Student: The target is a bacterial CMP/dCMP-type deaminase domain-containing protein: MSLAEDERFMRRAIALSRQAGLIDCTGGPFGCVITRNGEIIAEGFNQVLTERDPTWHAEIAAIRQACQHLQTVDLSGCTLYTSAEPCPMCAAAVYWAKLERLVFATRCSDTAAYAEFDDSTIYAEIQKPARDRTIPHQELLRSEAQIVWQDYQQQRDRTPN

The starting minibinder is: MRLTRVEQLERKLRLLRSVLANAEESAEPYAPAWIRFLRRKIRRVERELAAARAAGDNERVSR

This is the structural model for those sequences.
């Protein structure tokens, strides 16, 4: 019974992926559905092309729209169904939104095999120390930025709610 | 391939209309709040598209 529901919601995510990538061509073939208590509360699709935004993945779109119309940053109790295994950005966003469960269909290896999207290289990069990454990293003005955090902490402590 | 602003909005609007139509006709349970959100979003994109078309026409005339 629960498996049958999961399959139906995943079929919807897959249908969105076809719509986005092959029919309307808003971006790559990626679709996403968010549910709570057996009810679809949001749908997302890749809009990288039409928004000219490399971060506008199906999962990000679904999370943003769910939070926007529910007026919350907390999606606890929700399940996210996505047609393809999330990239590192979207995997992190699932945790930030506090989603309870993640269900995916194709693997990262499938995306790499069929399209020149290879998330495994990004996963490997972010696990390395900053000094070993291919994009150069530099620390600058740490002490000045820390003052902002100290002031933030003091403001929060004076008005805890 | 680079899309014009009008083309971006047209593609987005077609897909959003398809998403809404599916939600209204589907046997799957859709949250009423999500359907209301989709309708508001479609109206906003329609206004943006109208504005983008008017701006494109004005730019051509003024040149």
């Amino acid at each position: 019974m629960s498996l049958a529901e999961d399959e139906r919601f995943m079929r919807r995510a897959i249908a969105l992926s076809r719509q986005a990538g092959l029919i309307d061509c808003t971006g790559g073939p990626f679709g996403c559905v968010i549910t709570r208590n057996g009810e679809i509360i949001a749908e997302g699709f890749n809009q990288v092309l039409t928004e000219r935004d490399p971060t506008w993945h199906a999962e990000i779109a679904a999370i943003r729209q769910a939070c926007q119309h529910l007026q919350t940053v907390d999606l606890s109790g929700c399940t996210l169904y996505t047609s393809a295994e999330p990239c590192p950005m979207c995997a992190a966003a699932v945790y930030w939104a506090k989603l309870e469960r993640l269900v995916f269909a194709t693997r990262c290896s499938d995306t790499a095999a069929y399209a020149e999207f290879d998330d495994s290289t990004i996963y490997a990069e972010i696990q390395k120390p900053a000094r070993d990454r291919t994009i150069p990293h530099q620390e600058l003005l740490r002490s000045e930025a820390q003052i902002v955090w100290q002031d933030y902490q003091q403001q929060r402590d004076r008005t805890p709610n | 391939m680079r899309l014009t602003r009008v083309e971006q909005l047209e593609r987005k609007l077609r897909l959003l209309r398809s998403v809404l139509a599916n939600a209204e006709e589907s046997a799957e349970p859709y949250a009423p709040a999500w359907i209301r959100f989709l309708r508001r979003k479609i109206r906003r994109v329609e206004r943006e598209l109208a504005a983008a078309r008017a701006a494109g026409d004005n730019e051509r005339v003024s040149r």

Tutor: All structures and binding effects here are computed, not measured.

Student: Binder R14, in helix 1, forms a salt bridge with target D24. Before I order R14K, does it hurt binding?

Tutor: Yes, predicted binding suffers, and no reliable pose emerges. Lysine keeps the charge, so arginine's reach or geometry may matter.

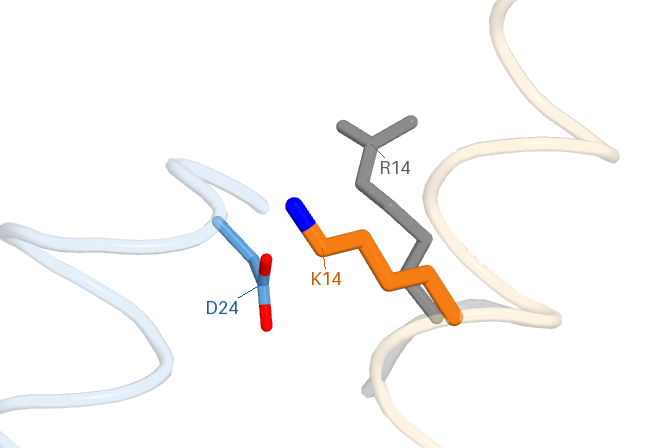
R14K beside target D24, with the old side chain gray, the new one orange and target residues blue. The close-ups each come from a single predicted structure, whose polar contacts are dashed; the text follows the consensus of the predictions, so the two can differ.

Student: Binder R11 lies against target C25 and T50 and hydrogen-bonds to the C25 backbone. Is R11Y deleterious?

Tutor: Yes, severely so in the predictions. The binder cannot be placed with confidence, perhaps because a rigid ring cannot reproduce arginine's backbone bond.

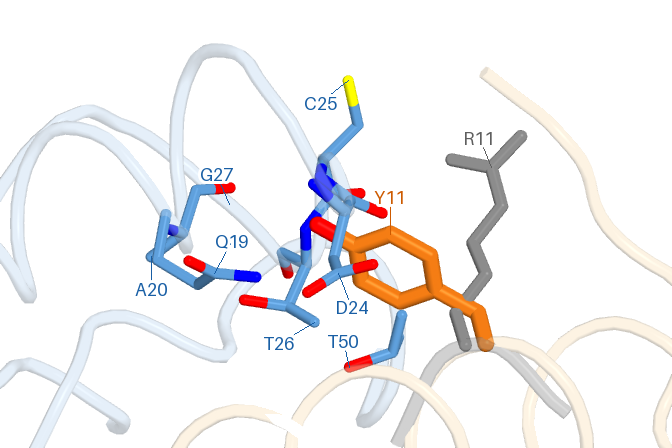
R11Y laid onto the earlier pose, near target C25 and T50.

Student: Binder loop residue R2 sits near target R52, another positive charge. How does R2D affect recognition?

Tutor: Predicted recognition suffers greatly, with no dependable pose. Reversing the charge looks attractive, so the contacts don't explain this.

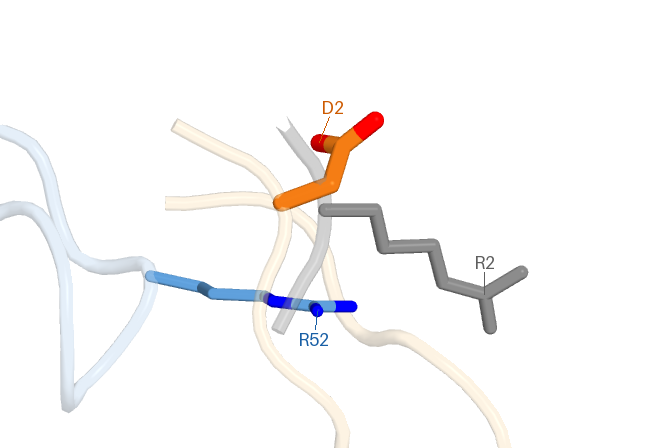
R2D laid onto the earlier pose, near target R52.

Student: Binder loop residue E28 rests against target R8 in a salt bridge. Does E28G hurt binding?

Tutor: Yes, modelled binding suffers badly, and the pose is uncertain. The cause could be the missing charge or a loop loosened by glycine.

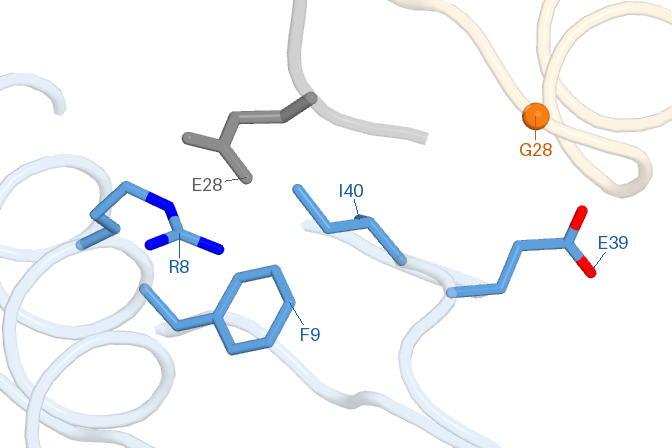
E28G laid onto the earlier pose, near target R8 and E39.

Student: Binder A31 touches target E39 and I41 and shares a backbone hydrogen bond with I40. Is A31G deleterious?

Tutor: No, it is predicted to be neutral, so the starting design remains the incumbent. Glycine loses the packing but keeps the backbone bond, suggesting the methyl group adds little.

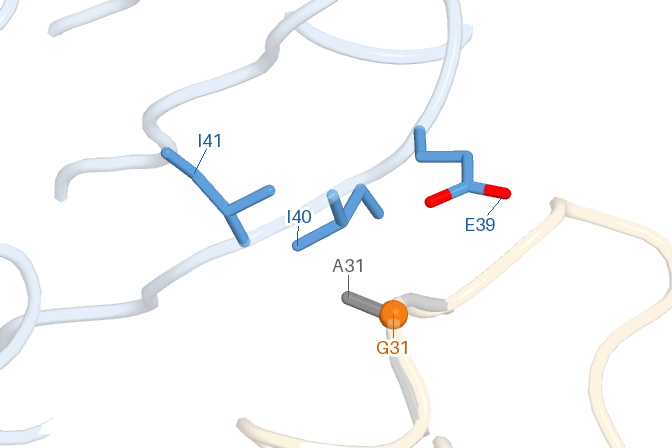
A31G with target E39, I40 and I41.

Student: Binder L15, in helix 1, nestles among target Q19, A20, D24, T26 and F45. What does L15M do to recognition?

Tutor: Predicted recognition improves, making this variant the incumbent. Methionine keeps those contacts and adds target L16, while binder W34 gains a hydrogen bond to target E43. A longer, flexible hydrophobic chain may fill this patch better in this design.

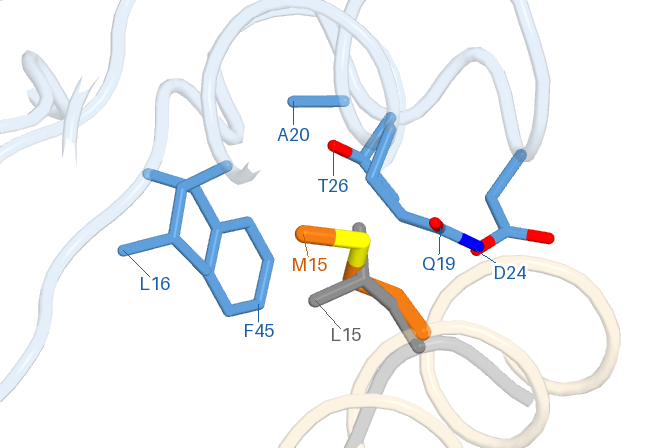
L15M with target L16, Q19, D24 and F45.

Student: Binder M15 occupies that patch, while loop residue P29 touches target E39 and pairs backbones with I40. Would M15K with P29V hurt binding?

Tutor: Yes, computed binding falls sharply, leaving no trustworthy pose. Lysine may bury a charge, or valine may reshape the loop; this variant cannot separate them.

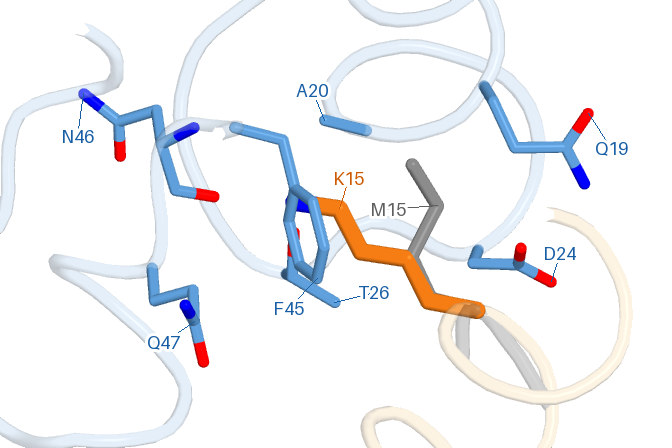
M15K laid onto the earlier pose, near target D24 and F45.

Student: Back at binder R11, which contacts target C25 and T50, is R11S deleterious?

Tutor: Yes, it is predicted to be strongly deleterious. Serine bonds to the target D24 backbone but loses both old partners, and binder W34 loses its bond to target E43. With tyrosine also faring poorly, arginine's combination of length and hydrogen bonding seems important.

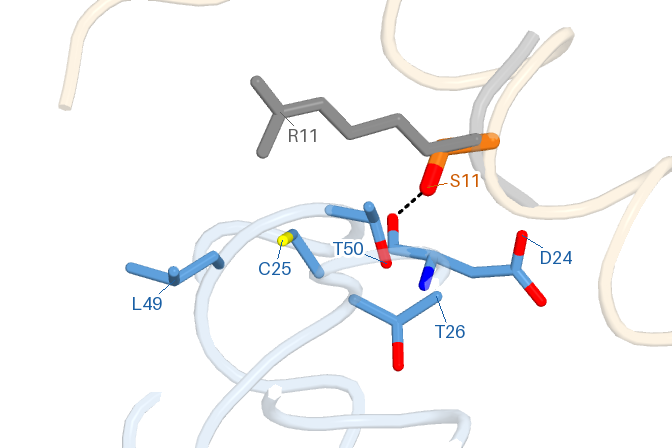
R11S with target D24, C25 and T50.

Student: In the incumbent, R2 only grazes target R52, and A33, in helix 2, brushes target H69. How does R2D with A33L affect recognition?

Tutor: Modelled recognition suffers greatly, and the binder's placement is uncertain. R2D was damaging alone and may suffice to explain this, so A33L cannot be judged.

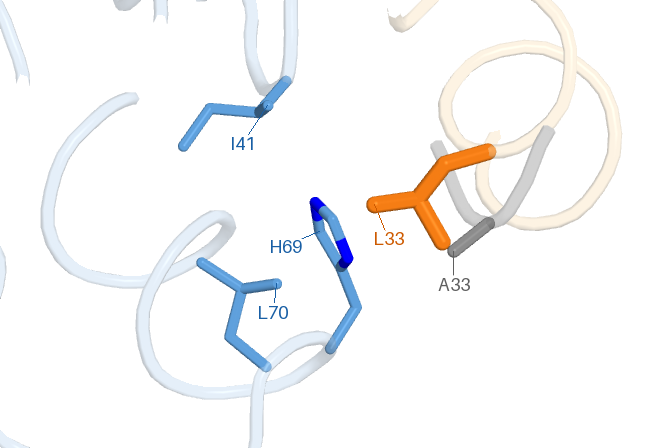
A33L laid onto the earlier pose, near target I41, H69 and L70.

Student: Binder V19, in helix 1, scarcely reaches target R12, L16, E43 and F45. Before V19M goes on my order sheet, does it hurt binding?

Tutor: No, it is predicted to help, and it joins the incumbent. Methionine settles against target L16, E43 and F45, probably filling space that valine leaves empty. Binder M15 gains a backbone hydrogen bond to target D24 but leaves T26. Binder L16 also loses target F45, and binder W34 its bond to target E43.

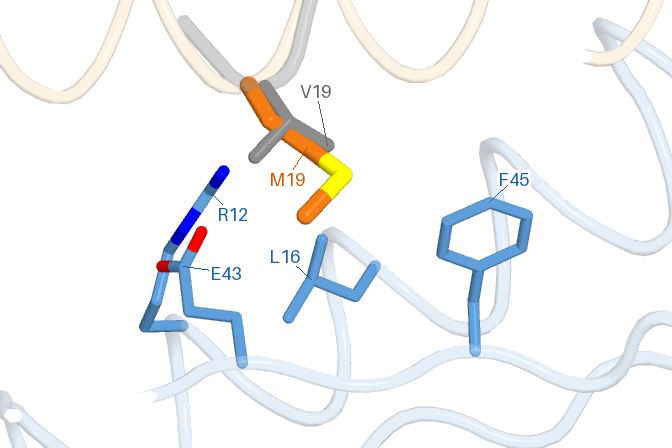
V19M with target R12, L16, E43 and F45.

Student: Binder Q8, in helix 1, touches target T50, and binder P29 still meets target E39 and I40. Is Q8R with P29R deleterious?

Tutor: No, the pair is computed to be advantageous, and both carry forward. Binder R8 hydrogen-bonds to the target T50 backbone and lies against T50 and R52. Binder R29 keeps the backbone bond to target I40 and leans on target R8, which loses its contact and salt bridge with binder E28. The new contacts may outweigh the like charge near each arginine, but neither substitution can be credited alone.

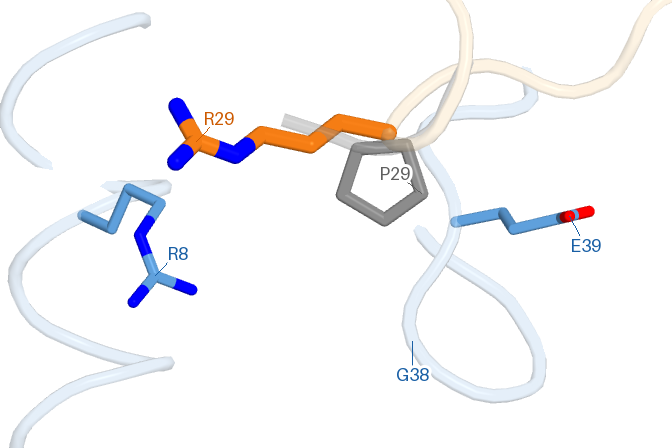
P29R with target R8, G38 and E39.

Student: Binder M1 rests on target L49. Could you explain the effect of M1Y on recognition?

Tutor: Predicted recognition looks essentially the same, so the incumbent stays. Tyrosine finds no lasting target contact, suggesting this terminal packing is dispensable.

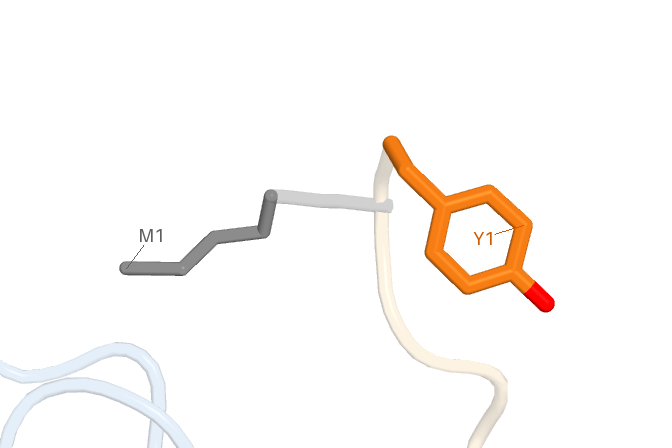
M1Y, with the old binder laid onto the new pose and no target residue close enough to draw.

Student: Binder W34, in helix 2, spans target I41, A42, E43, Q65 and H69. Does W34A hurt binding?

Tutor: Yes, binding is expected to suffer. Alanine retains only target I41, and binder K41 loses its hydrogen bond to target Q65, though binder M15 gains a backbone bond to target D24. A methyl group probably leaves too much surface uncovered.

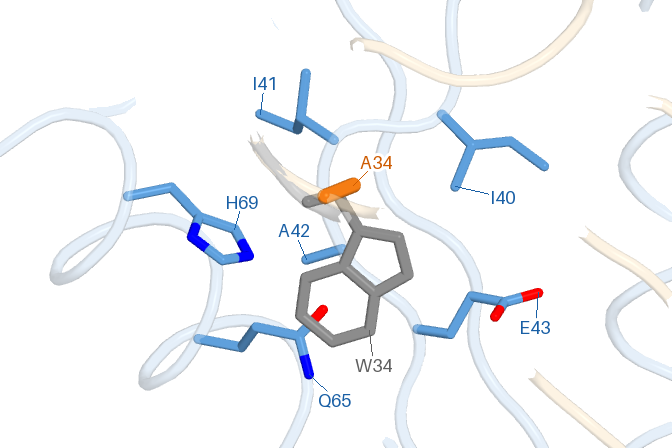
W34A with target I41, E43, Q65 and H69.

Student: At that same tryptophan, is W34Y deleterious?

Tutor: Yes, the predictions make it deleterious. Tyrosine touches target I40 through E43 and H69 and hydrogen-bonds to E43, while binder S18 gains a bond to target Q19. But target Q65 loses both the ring contact and its bond from binder K41. Both replacements give up Q65, so tryptophan's breadth may matter more than added hydrogen bonds.

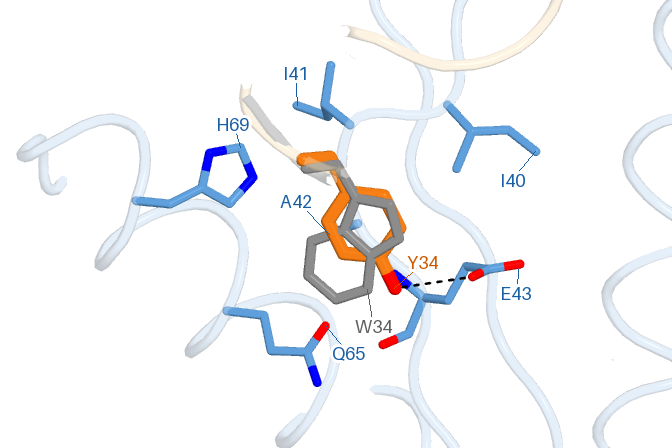
W34Y with target I40, E43, Q65 and H69.

Student: Binder M15 now contacts target L16, Q19, A20, D24 and F45. How does M15V affect recognition?

Tutor: Modelled recognition is about the same, and methionine stays. Valine loses target L16 and A20, but binder L16 regains target F45 and binder S18 bonds to target Q19. With binder M19 now covering target L16, length here may matter less.

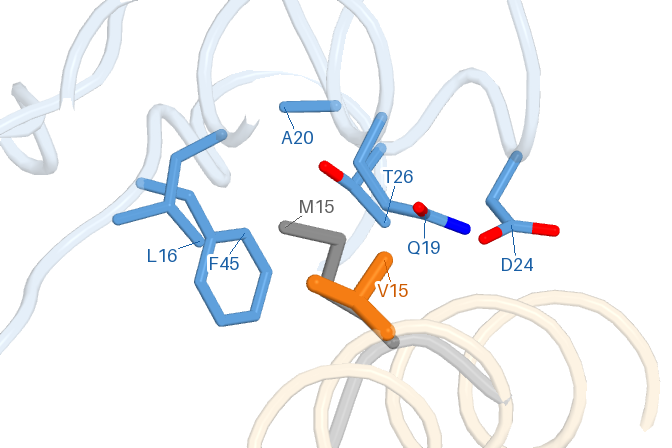
M15V with target L16, Q19, D24 and F45.

Student: Binder R29 leans on target R8 and pairs backbones with I40. Would R29K hurt binding?

Tutor: No, it's essentially neutral in the predictions, so the incumbent stands. Lysine makes the same contacts, suggesting that arginine's particular tip is unnecessary.

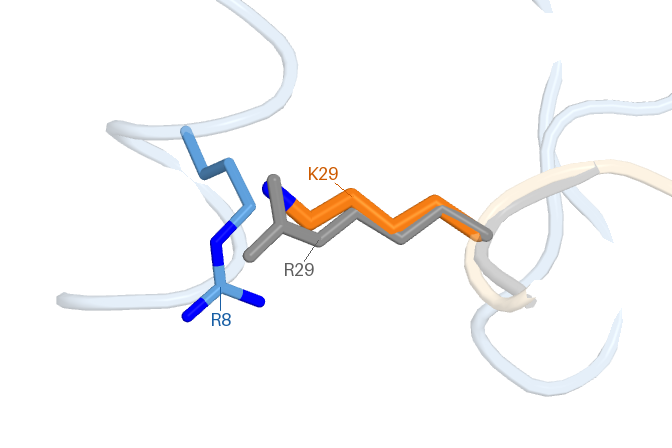
R29K beside target R8.

Student: Binder Y30 hydrogen-bonds to target R12 and E43 and lies against I40 and E43. Binder A31 touches target I41 and pairs backbones with I40. Is Y30R with A31W deleterious?

Tutor: Yes, predicted binding is far worse, with no convincing pose. Arginine may be repelled by target R12, or tryptophan may crowd the backbone pairing; either or both could be responsible.

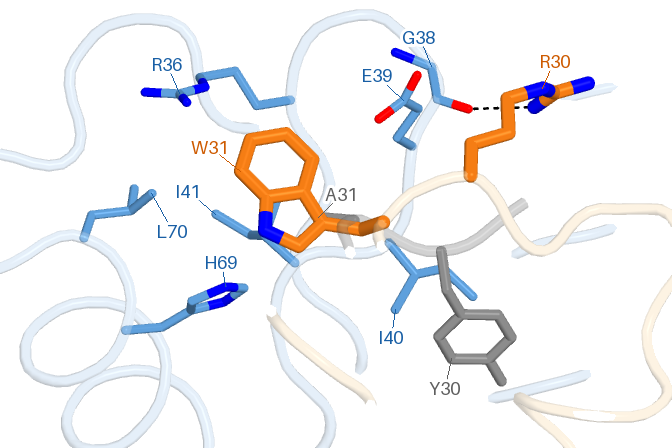
Y30R and A31W with target E39, I40, I41 and H69.

Student: Which design comes out best overall?

Tutor: The variant carrying Q8R, L15M, V19M and P29R is predicted to bind far better than the start, with a confidently modelled interface: MRLTRVERLERKLRMLRSMLANAEESAERYAPAWIRFLRRKIRRVERELAAARAAGDNERVSR

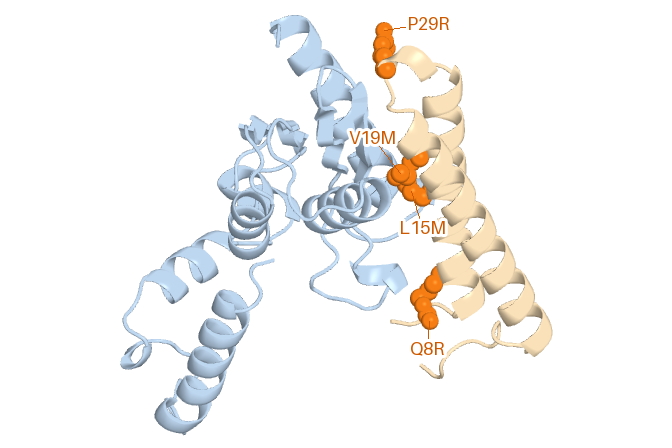
The whole final complex, target pale blue and binder pale orange, with side chains that differ from the start as orange spheres.

Student: What does this target want from a binder?

Tutor: In binder helix 1, the predictions favor arginine at 11 and 14, facing the target C25 backbone and D24. They favor hydrophobic side chains around target L16 and F45: methionine at binder position 19 and, alongside it, methionine or valine at 15. Arginines at binder positions 8 and 29 help as a pair, and lysine serves about equally at 29.

The favored binder loop keeps its backbone bonds to target I40 and its Y30 between target R12 and E43, though that tyrosine is never changed alone. In helix 2, tryptophan is preferred at 34, spanning the target's strand and the helix bearing Q65 and H69.

The predictions argue against aspartate at binder position 2, glycine at 28, tyrosine or serine at 11, lysine at 14 and smaller residues at 34. They also disfavor M15K with P29V, and Y30R with A31W.